Q: How does this antibody Fv sit on its target, a bacterial RelE/ParE family toxin from a type II toxin-antitoxin system?

Target: MTYSVSIKQSAAKAIDKLPREDRLRIITAIDQLKINPIAGSVLKGEFSGLRRIRIGSYRVVYEVQEQKLVVLVVRIGHRREVYR

Starting design: VH: EVQLQESGPSLVKPSQTLSLTCSVTGDSINRNVWSWIRKFPGNKLEYMGYILPLGFIYYHPSLKSRISITRDTSKNQHYLQLSSVTTEDTATYYCANDPGEYWGEGTLVTVSA VL: DIVLTQSPATLSVTPGDSVSLSCRASQSIGNYLHWYQQKSHESPRLLIKYASTLESGIPSRFSGSGSGTDFTLSINSVETEDFGMYFCQQAYSDPTTFGGGTKLEIK

Backbone model:
């Protein structure tokens, strides 16, 4: 059973501001979550219930919605900024 | 090992549609950025467009009205269609990933009456 | 579009010489520049990513430097297999663009 990917509008806007090369790498990595939605590390604190993957200095923060078989990408950004 | 191979007709008449296939082995077409690039006589390279995982597609603005990039995941192939060709579309056409770590051998397409 | 200007257009050298090839961008592109080699009747070959990162399998005589607008590909002690075309590509914004190339030829 393969998950689908949904990207929150604010995360999609964040991708569009990135240099081309970084955008392409990040989108490619997000697609891998269809196959392995738990690849990312579990987050704690105010981001509890979310996971993240790392692409260079960027982070993708996402939620696994098991009942819907959806990976929801909620934030994308530089590691210094994405948790703020 | 990833290998790419272009196939399609080498001669196309003006106003027709140029259609090329890129066959990929050694990697899944769904997992990578796949692109089409052409090299004109005189060594000018032009990046035509790409298809991403999740189905995002980009076309060079000068080609957007004439270009289509599609894929067939069951055959592990992606395709280029360029409509309404003129002699200015004569070039060697390559498929590649992005950044171009892997390139096909290239196929010369001549547009001539 | 971001224009990449490569110079010189042709560089004639003897094997063993060390050379530098220039690529200048029309605006800052950070380090998002790649270098390719293309020999006659062959497909392009990626040499360097991100201005300075040598691609796996590429001889260490190749190196890249620069950031922003000015970039250099250096070949230390040119070998006979190095003759051919060299292209830079900016990966900073779409449409990604290539330079016009430098032909490295035997003197």
């Amino acid at each position: 059973m393969t998950y689908s990917v949904s990207i929150k509008q604010s995360a999609a806007k964040a991708i569009d501001k990135l240099p081309r090369e970084d955008r392409l790498r990040i989108i490619t990595a997000i697609d891998q979550l269809k196959i392995n939605p738990i690849a990312g590390s579990v987050l704690k604190g105010e981001f509890s219930g979310l996971r993240r993957i790392r692409i260079g200095s960027y982070r993708v923060v996402y939620e696994v919605q098991e009942q819907k078989l959806v990976v929801l990408v909620v934030r994308i950004g530089h590691r210094r900024e994405v948790y703020r | 090992e990833v290998q790419l191979q272009e196939s399609g007709p080498s001669l196309v008449k003006p106003s027709q549609t140029l259609s090329l296939t890129c066959s990929v082995t050694g990697d899944s077409i769904n997992r990578n950025v796949w692109s089409w690039i052409r090299k004109f006589p005189g060594n000018k390279l032009e990046y035509m467009g790409y298809i991403l995982p999740l189905g995002f597609i980009y076309y060079h603005p000068s080609l957007k009205s004439r270009i289509s990039i599609t894929r067939d995941t069951s055959k592990n192939q992606h395709y280029l269609q360029l409509s309404s060709v003129t002699t200015e579309d004569t070039a060697t056409y390559y498929c590649a990933n992005d950044p171009g770590e892997y390139w096909g051998e290239g196929t010369l397409v001549t547009v001539s009456a | 579009d971001i224009v990449l200007t490569q110079s010189p257009a042709t560089l004639s050298v003897t094997p063993g010489d060390s050379v530098s090839l220039s690529c200048r961008a029309s605006q800052s592109i950070g380090n998002y520049l790649h270098w390719y080699q293309q020999k006659s009747h062959e497909s392009p070959r990626l040499l360097i990513k991100y201005a300075s990162t040598l691609e796996s399998g590429i001889p260490s005589r190749f190196s890249g430097s620069g950031s922003g607008t000015d970039f250099t590909l250096s070949i230390n002690s040119v070998e006979t297999e190095d003759f051919g075309m060299y292209f830079c590509q900016q990966a900073y914004s779409d449409p990604t663009t290539f330079g016009g190339g430098t032909k490295l030829e035997i003197k």

A: Every structure and outcome here is predicted, and none is measured. Numbering runs sequentially along the target, heavy chain (HC) and light chain (LC).

The light chain surrounds the charged start of a target helix, where Arg20 forms salt bridges with LC Asp94 and HC Asp98. The heavy chain's CDR-H2 loop lies farther along, over target Leu24, Ile27 and Asp31. This design is the template until a variant scores above it.

Q: What does LC Asp94→Ser do?

A: It scores far below the template. The aspartate pairs with target Arg20 and Arg23, whereas the serine variant cannot be placed reliably. Losing the negative charge is the likely cause.

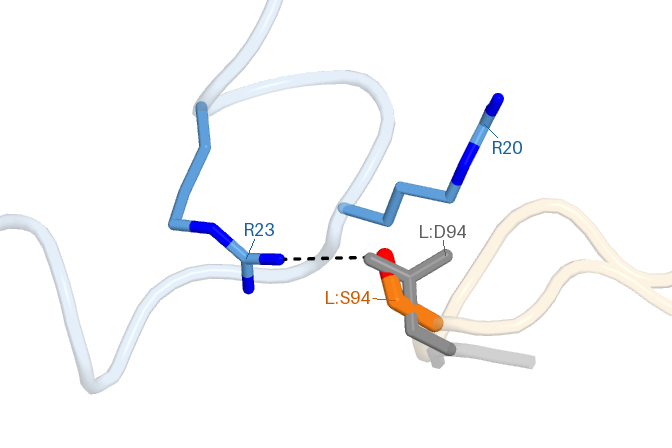
LC Asp94→Ser beside target Arg20 and Arg23, with the old side chain gray, the new one orange and target residues blue. Only one of the repeated predictions is pictured each time, with dashes for its possible hydrogen bonds; the text follows the consensus of the predictions, so the two can differ.

Q: And LC Tyr92→Asn?

A: That scores below the template. The backbone hydrogen bond to target Arg20 survives, but the contact with target Pro19 goes, as does LC Ala91's backbone bond to target Glu21. An aromatic ring against the proline may steady this loop.

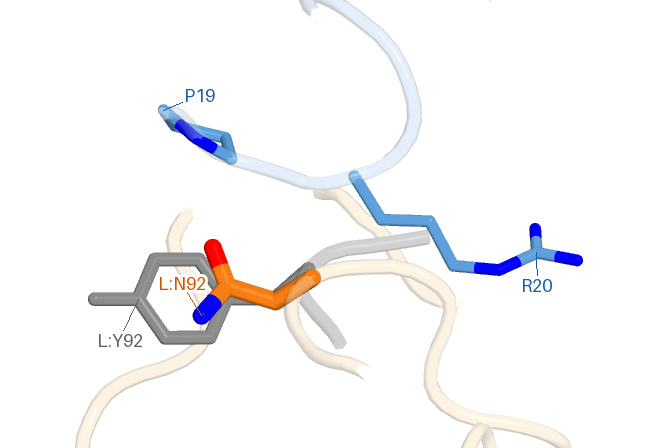
LC Tyr92→Asn with target Pro19 and Arg20.

Q: How does HC Leu54→Ile fare?

A: Below the template. Leucine reaches target Val5, Asp31 and Lys34; isoleucine keeps Asp31 but trades the others for Ile27, which HC Phe56 stops touching. Branching nearer the backbone may fit less well.

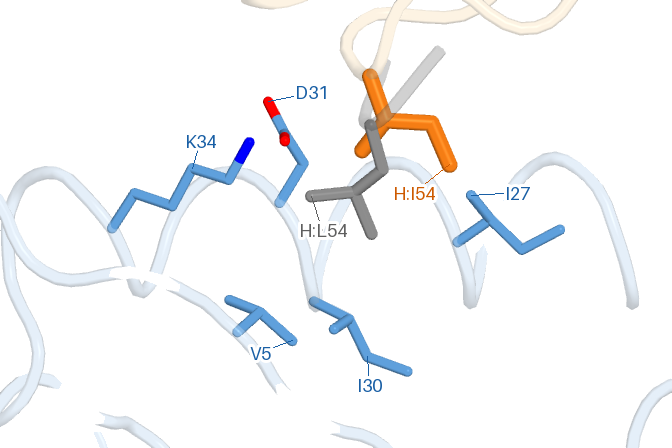
HC Leu54→Ile among target Val5, Ile27, Asp31 and Lys34.

Q: What about HC Leu54→Tyr?

A: It also scores lower. Tyrosine retains target Asp31 and Lys34 and adds Ile27. Like isoleucine, though, it misses target Val5, suggesting that leucine's hydrophobic contact there matters.

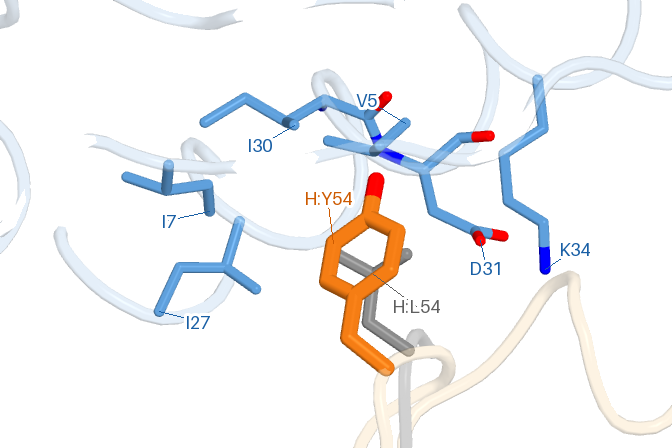
HC Leu54→Tyr among target Val5, Ile27, Asp31 and Lys34.

Q: What happens with HC Asn32→Gly?

A: It scores above the template and takes its place. In CDR-H1, the asparagine has no stable target contact, and glycine only grazes target Thr28. CDR-H2 even sheds contacts with target Leu24, Thr28 and Lys34, so the contacts don't explain the gain.

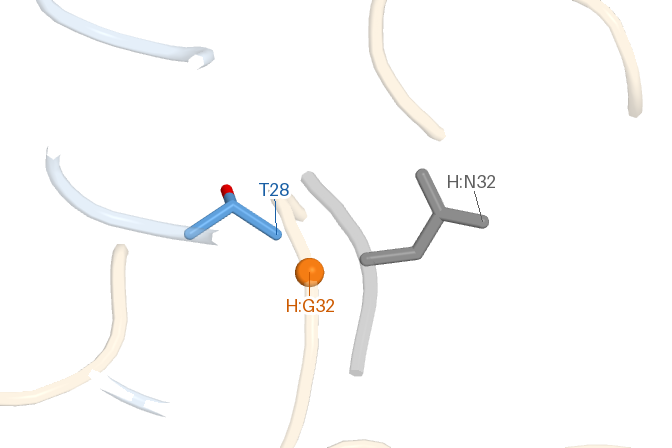
HC Asn32→Gly near target Thr28.

Q: And HC Asn30→Ser/LC Asp94→Phe?

A: The pair scores below the template. Serine gives up a faint touch on target Asp31. Phenylalanine forfeits the salt bridges to target Arg20 and Arg23 without finding another partner, and HC Tyr47's hydrogen bond to Arg20 disappears. The lost charge is the likelier cause, though this variant cannot separate the replacements.

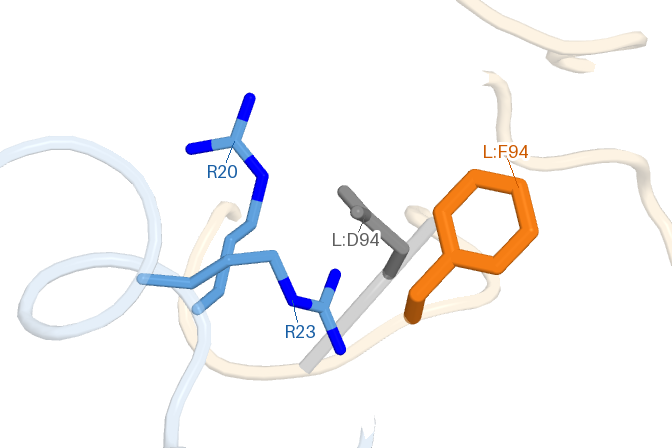
LC Asp94→Phe with target Arg20 and Arg23.

Q: What of HC Val33→Leu/HC Leu52→Phe?

A: This variant comes in below the template. HC position 33 still meets target Leu24, while the phenylalanine extends its position's reach from target Ile27 to Leu24 and Thr28 as well. HC Asp98 loses touch with Leu24, so the added bulk may crowd this patch.

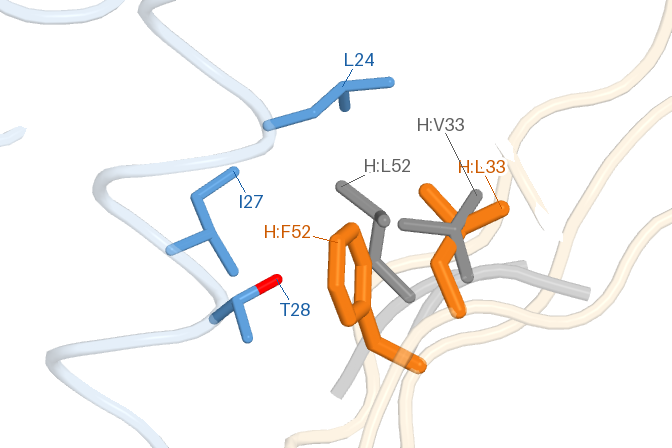
HC Val33→Leu/HC Leu52→Phe with target Leu24, Ile27 and Thr28.

Q: How about HC Tyr50→Asp/LC Ser93→Asp?

A: It scores about level with the template, which stays. HC position 50 exchanges packing against target Leu24 for a salt bridge to target Arg20, which LC position 93 still only brushes. HC Tyr58 gains a hydrogen bond to target Asp16, but HC Tyr47 loses its bond to Arg20. Gains and losses may cancel.

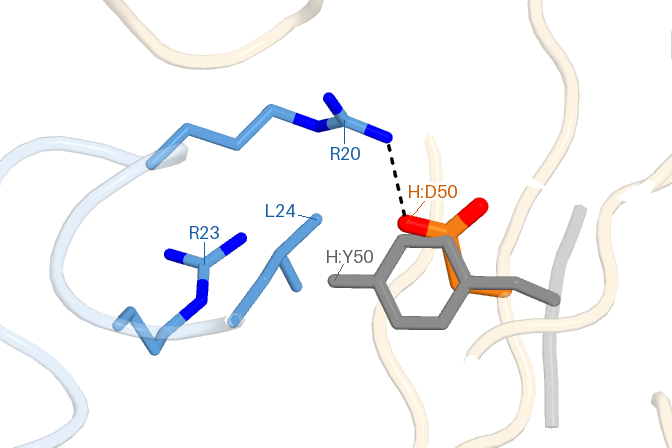
HC Tyr50→Asp with target Arg20, Arg23 and Leu24.

Q: And LC Tyr92→Trp/LC Asp94→Tyr?

A: Far below the template. The original residues hold target Pro19, Arg20 and Arg23, but the variant's placement is too uncertain to read new contacts. Removing the aspartate is again the suspect.

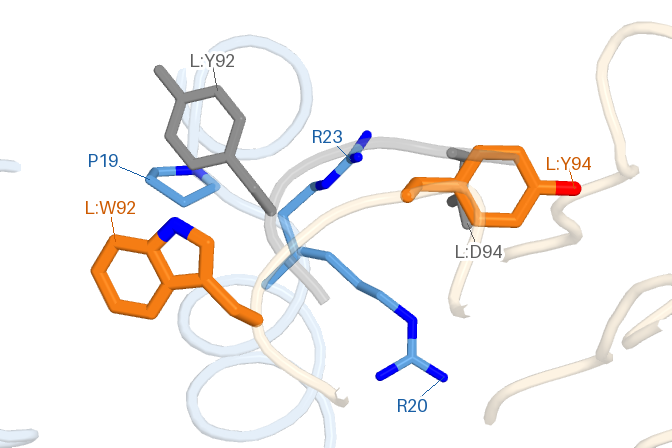
LC Tyr92→Trp/LC Asp94→Tyr with target Pro19, Arg20 and Arg23.

Q: What does HC Asn30→Ser do alone?

A: It roughly ties with the template and is not kept. Either residue just skims target Asp31. This points to LC Asp94→Phe as the damaging half of their earlier pairing.

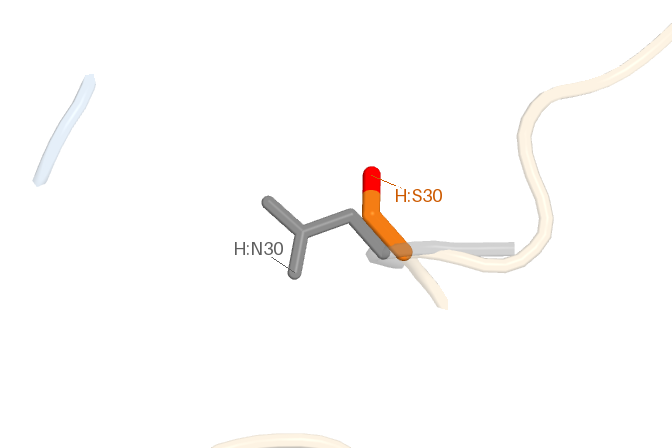
Close-up of HC Asn30→Ser, with no target residue near enough to draw.

Q: What about LC Tyr32→Trp/LC Asp94→Phe?

A: That scores far below the template, with no dependable placement. LC Tyr32 lies against target Pro19, Glu21 and Asp22 and hydrogen-bonds to Asp22. A larger ring without the hydroxyl may compound the loss of LC Asp94's salt bridges.

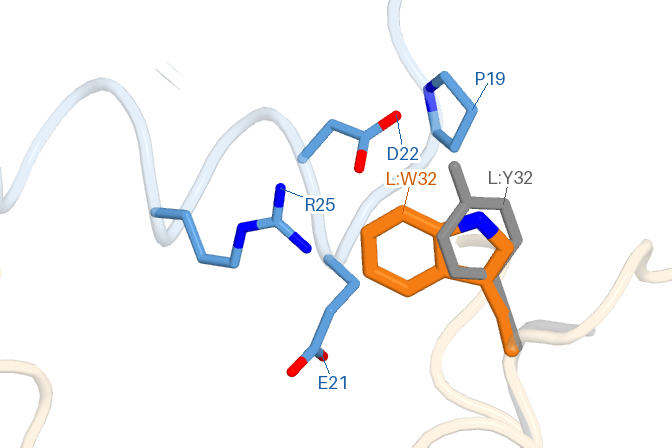
LC Tyr32→Trp laid onto the template's pose, with target Pro19, Glu21, Asp22 and Arg25.

Q: And HC Val33→Leu by itself?

A: It scores below the template. Both side chains touch target Leu24, but with leucine HC Asp98 again loses that contact, and LC Ala91 loses its backbone bond to target Glu21. The longer side chain may nudge the helix out of position.

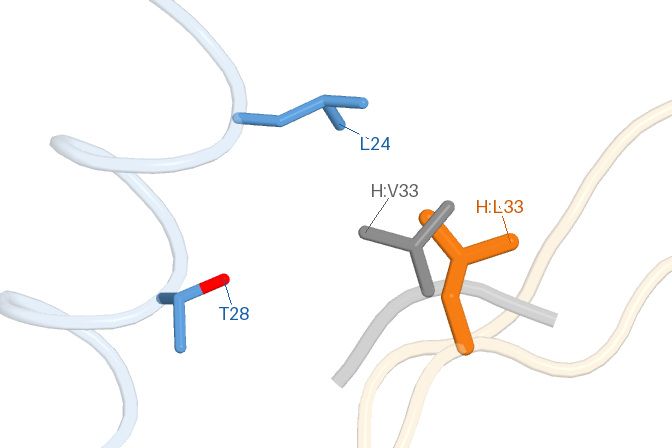
HC Val33→Leu with target Leu24 and Thr28.

Q: How does HC Pro53→Asn/LC Tyr92→Trp fare?

A: It scores higher and becomes the template. Proline merely rests against target Asp31, whereas asparagine, a hydrogen-bond donor, also bonds to it. HC Asn30 gains a backbone hydrogen bond with target Lys34. Tryptophan preserves tyrosine's contacts with target Pro19 and Arg20. The new polar bonds are a plausible reason, but neither replacement is tested alone.

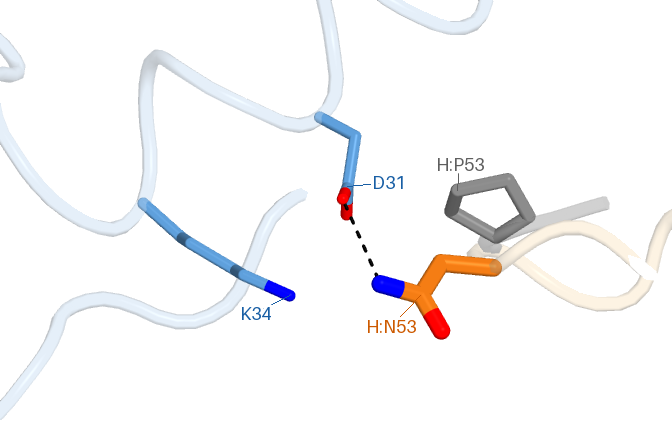
HC Pro53→Asn with target Asp31 and Lys34.

Q: What of HC Leu52→Ile/HC Leu54→Ile?

A: Together they score below the template. HC position 52 keeps target Ile27 and adds Thr28, but position 54 leaves target Val5, Ile30 and Asp31 for a glancing touch on Lys34. HC Asn30's new bond also goes. This echoes the earlier drop with HC Leu54→Ile alone.

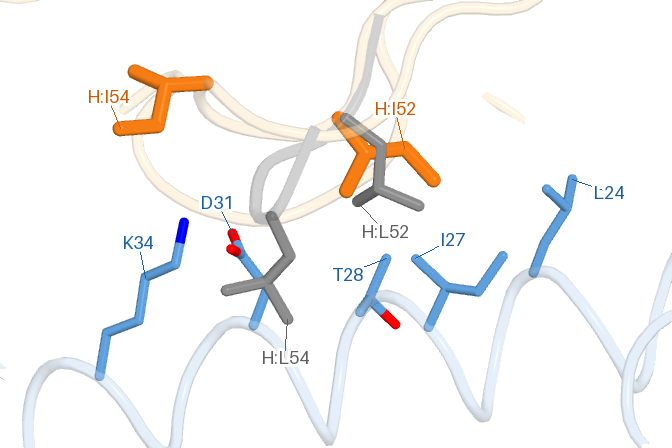
HC Leu52→Ile/HC Leu54→Ile, with the old binder laid onto the new pose beside target Ile27, Thr28, Asp31 and Lys34.

Q: And HC Phe56→Tyr/LC Trp92→Tyr?

A: This scores above the template, and both replacements are carried forward. Phenylalanine touches target Ile7, Ile15 and Ile27, while the more polar tyrosine keeps only Ile27. LC position 92 returns to its starting residue with its contacts unchanged. The contacts don't account for the gain, and neither replacement can take sole credit.

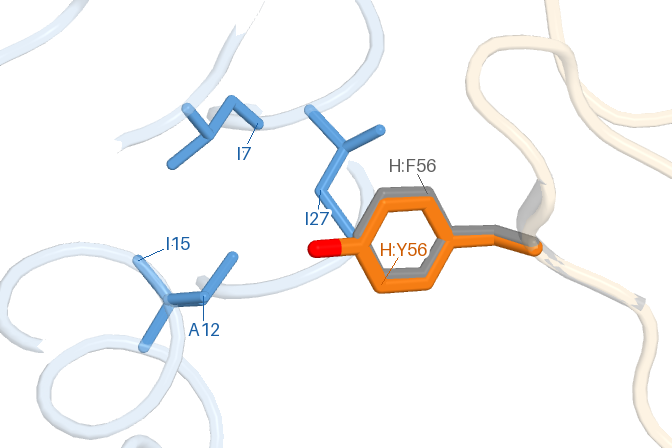
HC Phe56→Tyr with target Ile7, Ala12, Ile15 and Ile27.

Q: What does LC Ser93→Tyr do?

A: It scores below the template. Like serine, tyrosine hardly reaches target Arg20. HC Tyr50 gains a hydrogen bond to target Arg23, but HC Asn30 loses its backbone bond with target Lys34, and LC Tyr32 leaves target Pro19. The ring may shift the interface while adding little itself.

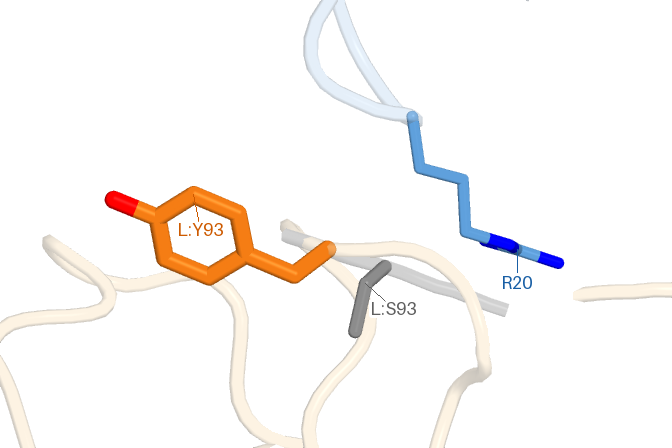
LC Ser93→Tyr near target Arg20.

Q: Which design is best overall?

A: The one carrying HC Asn32→Gly/HC Pro53→Asn/HC Phe56→Tyr with the original light chain. It scores far above the start, and its interface is predicted with confidence.

Final design: VH: EVQLQESGPSLVKPSQTLSLTCSVTGDSINRGVWSWIRKFPGNKLEYMGYILNLGYIYYHPSLKSRISITRDTSKNQHYLQLSSVTTEDTATYYCANDPGEYWGEGTLVTVSA VL: DIVLTQSPATLSVTPGDSVSLSCRASQSIGNYLHWYQQKSHESPRLLIKYASTLESGIPSRFSGSGSGTDFTLSINSVETEDFGMYFCQQAYSDPTTFGGGTKLEIK

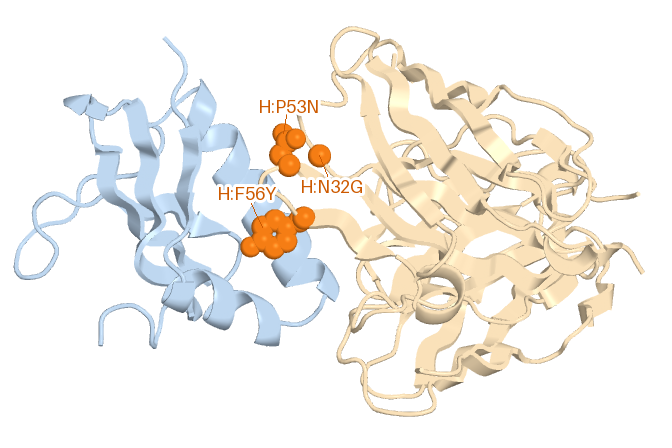
The final complex, with the target pale blue, the binder pale orange and side chains that differ from the start as orange spheres.

Q: So what does this target want from a binder?

A: At the start of the helix, the predictions favor acidic partners for the target's arginines: LC Asp94 for Arg20 and Arg23, supported by HC Asp98 at Arg20. They also favor aromatic rings around target Pro19, supplied by LC Tyr32 and Tyr92, with CDR-L3 backbone bonds to target Arg20 and Glu21.

Farther along, they favor leucine at HC 54 against target Val5 and Ile30. The best design also places a hydrogen-bond donor at HC 53 beside target Asp31, with HC Leu52 and Tyr56 over target Ile27. Glycine is preferred at HC 32, though it hardly meets the target.

Above all, the predictions argue against removing the charge at LC 94. They also disfavor trading the ring at LC 92 for asparagine, putting isoleucine or tyrosine at HC 54, and adding bulky side chains at HC 33 or LC 93.